# Side-chain substitutions in a nanobody against a YchJ-like protein

The target is a YchJ-like middle NTF2-like domain-containing protein from Polyangiaceae. Its binding site spans helices, strands and loops, and combines a cluster of aromatic side chains with several charged patches.

Target sequence: MAPARDCPCCSGLQYARCCAPYHRGEREAPTAEALMRSRFSAYARKESAYVFRTLHPEHEDKKRPEAKVLREIRDATSTLKFMRLDVLDRDGPDEAGVWHVLFHARVFEKGKNRSFIELSEFAHDGVGIRYRSGKQMPAAYVTDPAGLTIAAFRAMDP

The binder is a nanobody of 118 residues, with three complementarity-determining regions (CDRs) on a supporting framework.

Starting sequence: QVQLQESGGGLVQPGGSLRLSCAASGFNFSKFEMSWVRQAPGEGREWVSSIGGSGNSKYYADSVKGRFTIARDNVKNTLYLLMDSLKSDDTAVYYCARMGSFNIMASWGQGTQVTVSS

Computed backbone of the complex, before any changes:
């Protein structure tokens, strides 16, 4: 019997019992963290349609032709290896219904370190929680990401 | 439609300077992190520099730190790269990129050639 495959989102769960139902459209991600994890695993697994489908209507890319956005996502990720995701902090929803998730993504391109820290913004679109925007910085600019908070990240003005 | 058009490349001697520009249209420029990426013939893409949407946070690859300066003008929707103390290793096509979600480069321009030779 082959060992179960861990979900690329680094939840510790098998893919089939973690992000796969979201990718297949069977369920909506129930929290901003779950959505963020499902988008990371979608990048890792080349589930480009899911990446587009989970964009908030206010996101600039949601307003563009889907086929063009999907091609850009596939092209941009074709040489990337998504190694690890660590959730560092989260908050929300605020009074405007907005959640935030701060995470460290370990990503490589042909041996070059492309890892980053992102503060992602999420909001409900009437159907489910969606990715609205993000602010990023290269992980190399943070000496020890493990203790980083949303407040500290914002103070860096990324 | 996202459009990015680089200009300002050229031939320059070692130690010289160039200023690259990237005219952006078709998206809300100030909401996006922007990057410069370069590619020498026969090589993979090399990240050079990034700048946050506000223009306050600037990041550089070690190979260009102290020599290159990234900037943006959110009124004119233009990204800049000021390159000083140019070396032959800086010879490449330079691309402007709008950063997408998860810091993935989703859109980029056609590039401008920079050649550094004596």
């Amino acid at each position: 019997m082959a060992p179960a495959r861990d979900c690329p989102c680094c939840s510790g769960l098998q893919y089939a019992r973690c992000c796969a139902p979201y990718h297949r459209g069977e369920r909506e991600a129930p929290t901003a963290e779950a959505l963020m994890r499902s988008r990371f695993s979608a990048y890792a697994r080349k589930e480009s349609a899911y990446v587009f489908r989970t964009l908030h209507p206010e996101h600039e890319d949601k307003k563009r032709p889907e086929a063009k956005v999907l091609r850009e996502i596939r092209d941009a990720t074709s040489t990337l290896k998504f190694m690890r995701l660590d959730v560092l902090d989260r908050d929300g929803p605020d009074e405007a219904g907005v959640w935030h998730v701060l995470f460290h993504a370990r990503v490589f391109e042909k041996g070059k370190n492309r890892s980053f820290i992102e503060l992602s913004e999420f909001a409900h679109d009437g159907v489910g929680i969606r990715y609205r925007s993000g602010k990023q910085m290269p992980a190399a600019y943070v000496t020890d990401p493990a203790g980083l908070t949303i407040a500290a990240f914002r103070a860096m003005d990324p | 439609q996202v459009q990015l058009q680089e200009s300002g490349g050229g031939l320059v001697q070692p130690g010289g300077s160039l200023r690259l520009s990237c005219a952006a249209s078709g998206f809300n420029f100030s909401k996006f992190e922007m990057s410069w990426v370069r590619q020498a013939p026969g090589e993979g893409r090399e990240w050079v520099s990034s700048i946050g949407g506000s223009g306050n946070s600037k990041y550089y690859a070690d190979s260009v730190k102290g020599r290159f300066t990234i900037a943006r003008d959110n009124v004119k929707n233009t990204l800049y790269l000021l390159m000083d103390s140019l070396k032959s290793d800086d010879t490449a096509v330079y691309y402007c990129a709008r950063m997408g979600s998860f810091n993935i480069m989703a859109s980029w321009g056609q590039g401008t050639q920079v050649t550094v030779s004596s």

Numbering is sequential along each chain and follows no antibody scheme. Each candidate carries substitutions in the parent, the best nanobody so far. All structures and effects on binding are computed estimates, untested by experiment.

## Candidate 1

With serine 57 to valine and arginine 98 to histidine, predicted affinity falls sharply relative to the parent. In the parent, Ser57 of CDR2 hydrogen-bonds to the backbone of target Met156 and Asp157, while Arg98 of CDR3 forms a salt bridge with target Asp61. Valine lacks a hydroxyl and histidine is mostly uncharged, so either could be responsible, but the candidate cannot be placed reliably on the target.

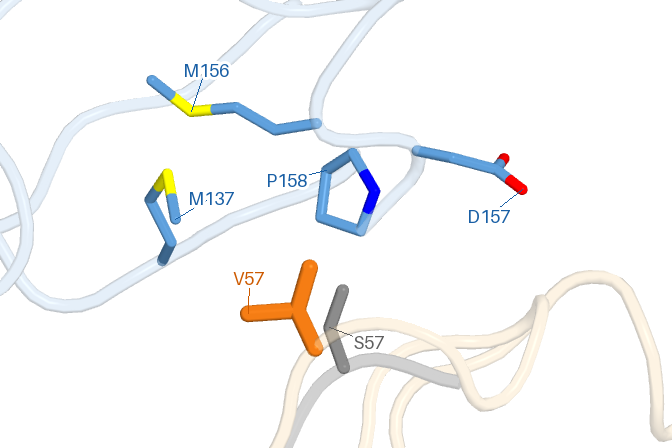
Serine 57 to valine near target Met156 and Asp157, with the old side chain gray, the new one orange and target residues blue. Throughout, dashed lines are the polar contacts of just the one model drawn; only those that persist from model to model count as bonds in the text.

## Candidate 2

As a result of glycine 53 to proline and glycine 100 to methionine, predicted affinity is gained. Pro53 in CDR2 only grazes target Pro158. Met100 in CDR3 packs against target Ile73 and makes a backbone hydrogen bond to target Gln136, although binder Ile104 loses contact with target Phe82. The added nonpolar packing is a plausible source of the gain. This candidate becomes the parent.

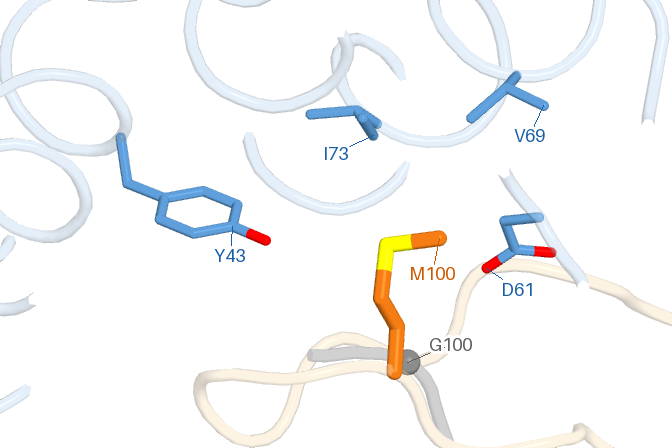
Glycine 100 to methionine, with target Tyr43, Asp61, Val69 and Ile73.

## Candidate 3

Judged against the parent, the variant with arginine 98 to histidine and serine 101 to isoleucine has a much looser predicted hold. No dependable binding geometry emerges. The parent's Ser101, in CDR3, hydrogen-bonds to target Arg39 and Tyr43 and rests against target Tyr131. Isoleucine may crowd this space, compounding the likely loss of the binder's Arg98 salt bridge.

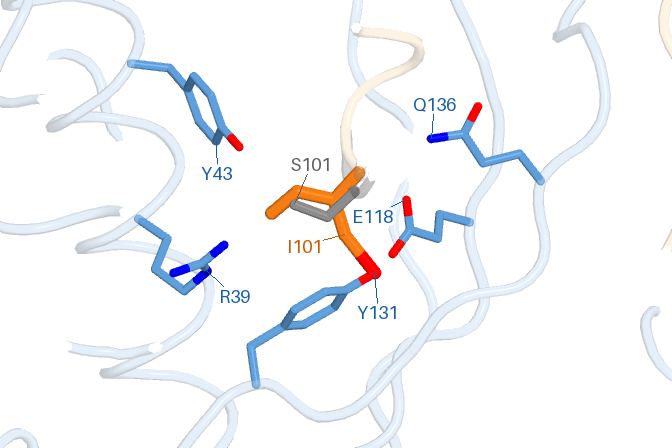
Serine 101 to isoleucine, with target Arg39, Tyr43 and Tyr131.

## Candidate 4

After phenylalanine 32 to tyrosine and methionine 105 to leucine, predicted affinity is improved. Tyr32 in CDR1 keeps the packing on target Glu60 and adds a hydrogen bond to its backbone, which a phenylalanine side chain cannot do. Binder Val2, Phe27 and Arg98 also gather against that glutamate, while some packing elsewhere is lost. Leu105 in CDR3 gives up a marginal contact with target Ala76. Both substitutions are carried forward.

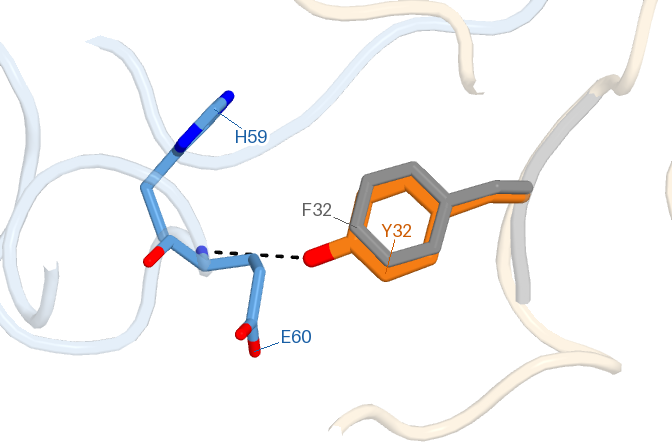
Phenylalanine 32 to tyrosine, with target His59 and Glu60.

## Candidate 5

In this model, tyrosine 59 to leucine and arginine 98 to histidine appear to leave the nanobody far worse at binding. The parent's Tyr59, in CDR2, lies against target Met137, Pro138 and Tyr141. Leucine probably covers that patch less well, and histidine endangers the salt bridge to target Asp61, but the complex is too uncertain to show either effect.

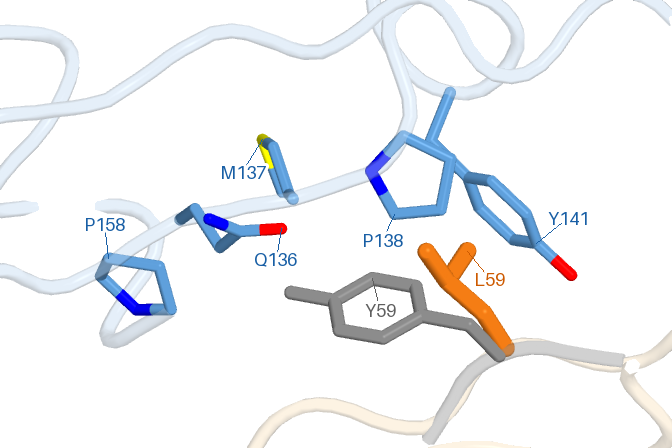
Tyrosine 59 to leucine, overlaid on the parent's pose, with target Met137, Pro138 and Tyr141.

## Candidate 6

Following methionine 99 to phenylalanine and methionine 100 to aspartate, predicted affinity decreases greatly, and no trustworthy pose is found. In the parent's CDR3, Met99 packs against target Gln136, and Met100 against target Asp61, Val69 and Ile73. Aspartate would bring a negative charge beside an acid and two nonpolar side chains, a likely mismatch.

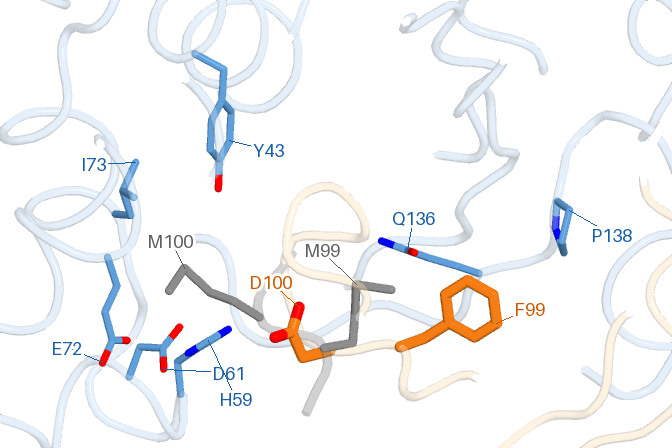
Methionine 99 to phenylalanine and methionine 100 to aspartate, with target Asp61, Ile73 and Gln136.

## Candidate 7

Glutamate 33 to arginine and serine 107 to aspartate result in a loss of predicted affinity. Position 33 in CDR1 makes only glancing contacts with either side chain. In CDR3, the parent's Ser107 bonds through its backbone to target Glu72. Asp107 instead pairs with target Arg64 but sits near target Asp61 and Glu72, where repulsion may outweigh the new salt bridge. The hydrogen bond from binder Tyr32 also disappears.

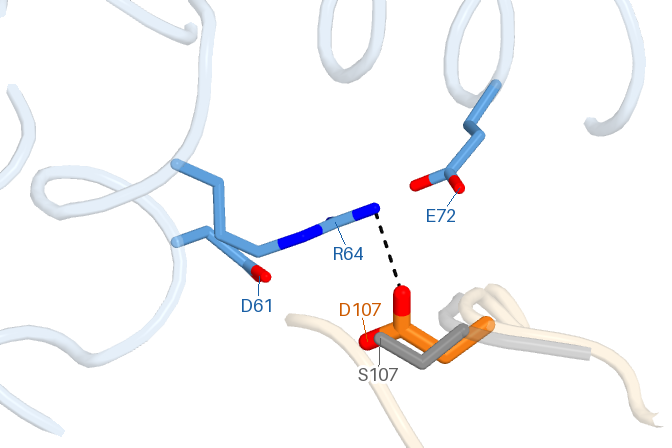
Serine 107 to aspartate, with target Asp61, Arg64 and Glu72.

## Candidate 8

Compared with the parent, the variant with glutamate 33 to alanine and phenylalanine 102 to tyrosine has a firmer predicted hold. Tyr102 in CDR3 stays in the aromatic pocket of target Phe40, Tyr43 and Phe103, keeps its backbone bond to target Glu118, and adds a hydrogen bond to the backbone of target Met36. The hydroxyl may therefore satisfy a polar group within the pocket. Ala33 has no lasting contact, though removing a charge could also help. This candidate becomes the parent.

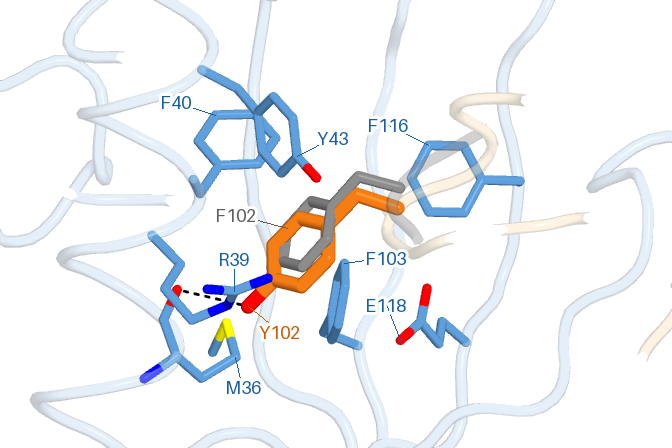
Phenylalanine 102 to tyrosine, with target Met36, Phe40, Tyr43 and Phe103.

## Candidate 9

After tyrosine 32 to phenylalanine and serine 101 to glycine, predicted affinity is essentially unchanged. Phe32 still rests on target Glu60 without the hydrogen bond, and Gly101 forfeits the bonds to target Arg39 and Tyr43. These bonds seem dispensable in this background, a reminder that a visible hydrogen bond need not contribute much. The parent is retained.

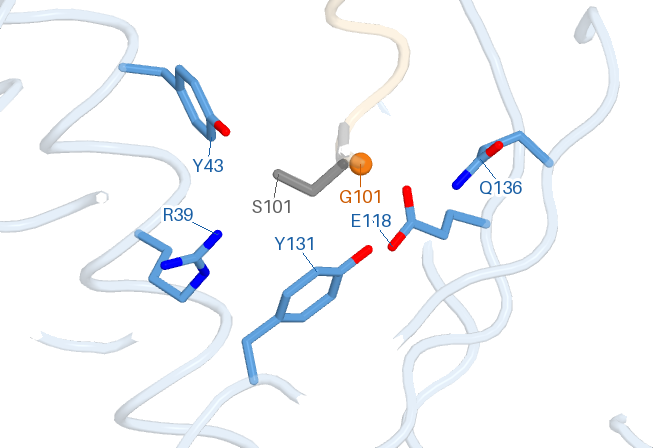
Serine 101 to glycine, with target Arg39, Tyr43 and Tyr131.

## Candidate 10

In the model, tyrosine 32 to arginine and serine 107 to arginine leave the nanobody much worse at binding. Arg32 scarcely reaches target Glu60, against which the tyrosine packs. Arg107 forms a salt bridge with target Asp61 but approaches the like charge of target Arg64. The nanobody also shifts, separating its framework Glu46 from target Lys112, so the penalty may be spread across the interface.

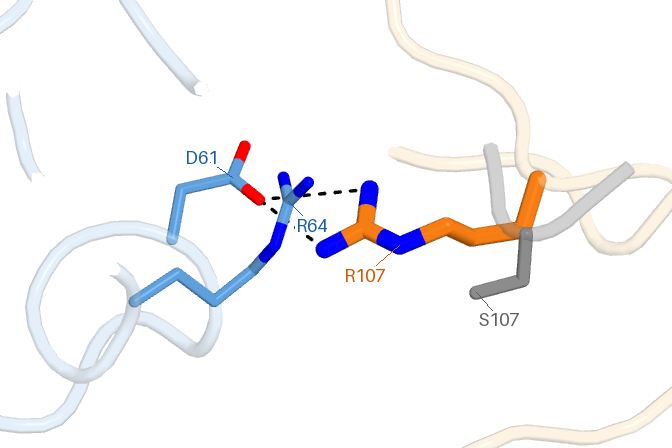
Serine 107 to arginine, with the parent overlaid on the new pose, beside target Asp61 and Arg64.

## Candidate 11

Following serine 54 to leucine and serine 101 to phenylalanine, predicted affinity drops far below the parent's. The parent's Ser54, in CDR2, hydrogen-bonds to target Asp157, which a leucine side chain cannot do. Phenylalanine is probably too large for the space beside target Arg39 and Tyr43, consistent with the glycine and isoleucine candidates, although this variant's placement is unreliable.

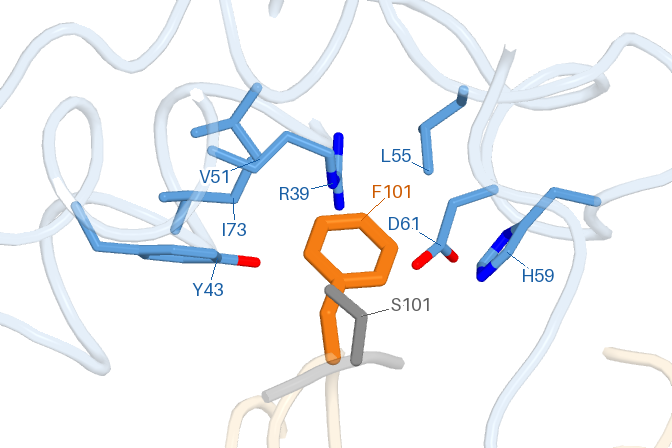
Serine 101 to phenylalanine, with target Arg39, Tyr43, His59 and Ile73.

## Candidate 12

As a result of tyrosine 32 to valine and methionine 99 to phenylalanine, predicted affinity is neither gained nor lost. Val32 loses touch with target Glu60, while Phe99 keeps the contact with target Gln136 and extends to target Gly134. The effects may be small or may cancel. Tolerance of Phe99 here points to binder Asp100 as the likelier problem in candidate 6. The parent stands.

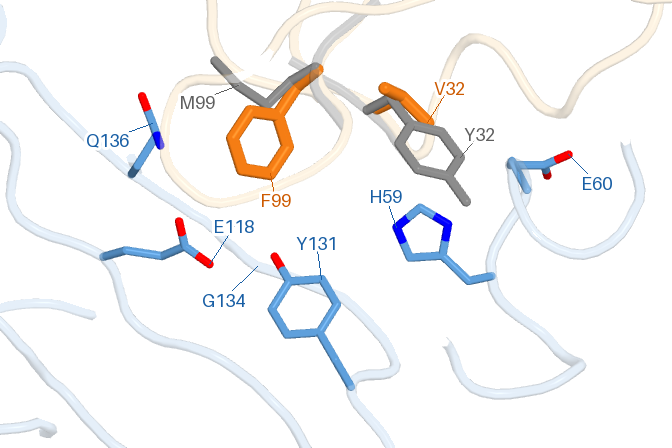
Tyrosine 32 to valine and methionine 99 to phenylalanine, with target Glu60, Gly134 and Gln136.

## Candidate 13

Judged against the parent, the variant with methionine 100 to arginine and tyrosine 102 to tryptophan has a looser predicted hold. Arg100 trades packing on target Ile73 for salt bridges with target Asp61 and Glu72, close to target Arg64. Trp102 occupies the pocket but lacks the hydrogen bond to target Met36. The nanobody moves, perhaps to accommodate the larger side chains, and its Phe27 and Tyr32 leave target Glu60.

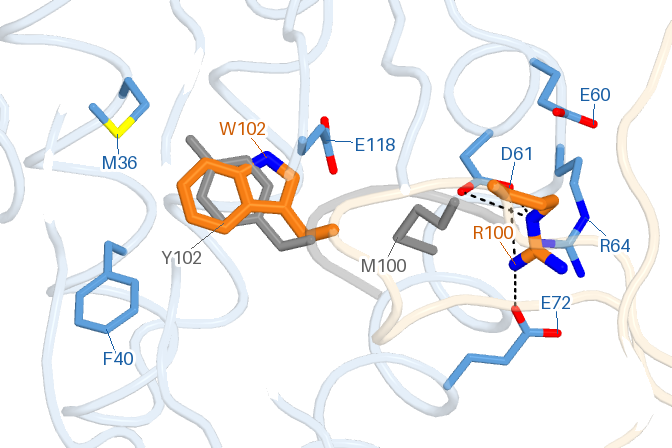
Methionine 100 to arginine and tyrosine 102 to tryptophan, with target Met36, Phe40, Asp61 and Glu72.

## Candidate 14

After tyrosine 102 to phenylalanine and alanine 106 to serine, predicted affinity is reduced. Phe102 keeps the aromatic packing but not the bond to target Met36. Ser106 in CDR3 settles against target Glu72, which alanine only brushes, and binder Met100 loses a backbone bond to target His59. Together with candidate 8, this suggests that the tyrosine hydroxyl helps, though neither comparison isolates it.

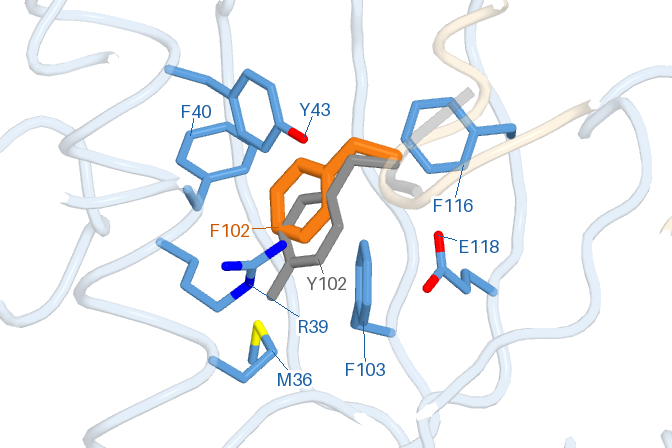
Tyrosine 102 to phenylalanine, with target Met36, Phe40, Tyr43 and Phe103.

## Candidate 15

In this model, methionine 99 to histidine and serine 107 to tyrosine appear to make binding no better or worse. His99 replaces packing on target Gln136 with a hydrogen bond, while Tyr107 loses the backbone bond to target Glu72 and finds no stable partner. Both positions seem to allow some variety. Neither substitution is kept.

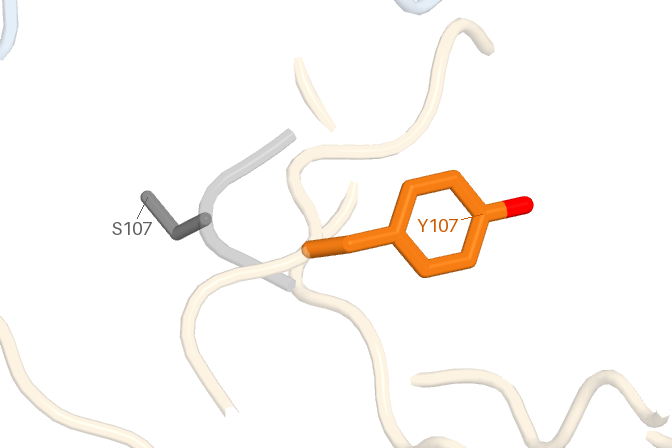
Serine 107 to tyrosine, with the parent overlaid on the new pose and no target residue near enough to draw.

## Candidate 16

With serine 54 to lysine and tyrosine 102 to valine, predicted affinity decreases steeply. The model settles on no convincing complex. Valine probably leaves much of the aromatic pocket empty, and the long lysine may not reproduce serine's hydrogen bond to target Asp157, despite its complementary charge.

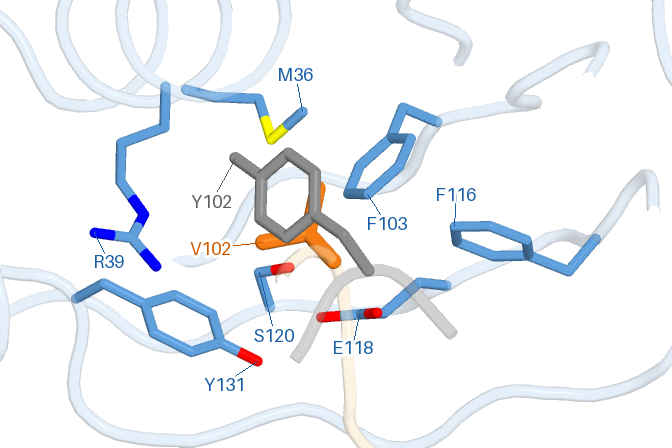
Tyrosine 102 to valine, with target Met36, Phe103 and Phe116.

## Candidate 17

Tyrosine 59 to alanine and tyrosine 102 to lysine result in a large loss of predicted affinity. Alanine removes the ring that covers target Met137, Pro138 and Tyr141, while lysine would put a positive charge in a largely nonpolar pocket beside target Arg39. Either could account for the loss, and the uncertain pose cannot distinguish them.

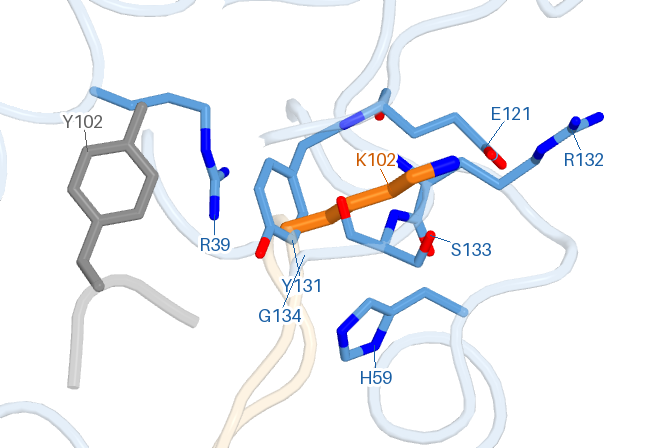
Tyrosine 102 to lysine, overlaid on the parent's pose, with target Arg39, His59 and Tyr131.

## The resulting design

Candidate 8 is the best overall, with a confidently modeled interface and far better predicted binding than the start. It carries phenylalanine 32 to tyrosine, glutamate 33 to alanine, glycine 53 to proline, glycine 100 to methionine, phenylalanine 102 to tyrosine and methionine 105 to leucine.

Final sequence: QVQLQESGGGLVQPGGSLRLSCAASGFNFSKYAMSWVRQAPGEGREWVSSIGPSGNSKYYADSVKGRFTIARDNVKNTLYLLMDSLKSDDTAVYYCARMMSYNILASWGQGTQVTVSS

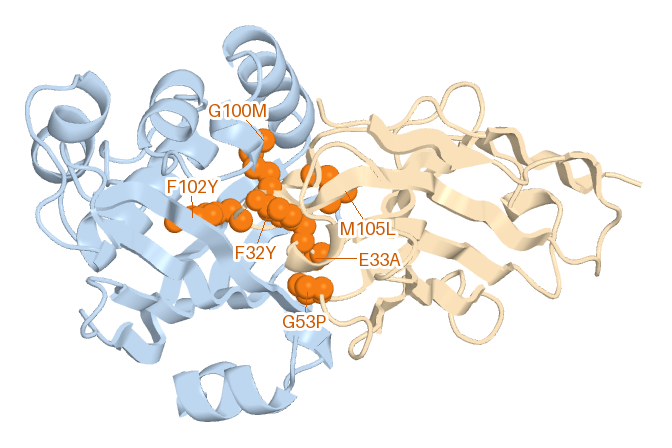
The final complex, with the target pale blue, the binder pale orange and side chains that differ from the start as orange spheres.

## What this target wants from a binder

Because substitutions come in pairs, individual preferences are inferences. The predictions favor an interface centered on CDR3: tyrosine at 102 to fill the aromatic pocket and bond to the backbone of target Met36, a small residue at 101, and nonpolar methionine at 100 against target Ile73. They also favor keeping binder Arg98 opposite target Asp61.

In CDR2, they favor Tyr59 over the patch around target Pro138, and small hydrogen-bonding serines at 54 and 57 beside target Asp157. Binder positions 32 and 99 accept several uncharged side chains.

The changes to avoid, according to the predictions, are bulk at binder position 101, a small or charged residue at 102, and charge at 100 or 107. Near those last two positions, target Asp61, Glu72 and Arg64 lie close together, so a charge of either sign can meet a repelling neighbor.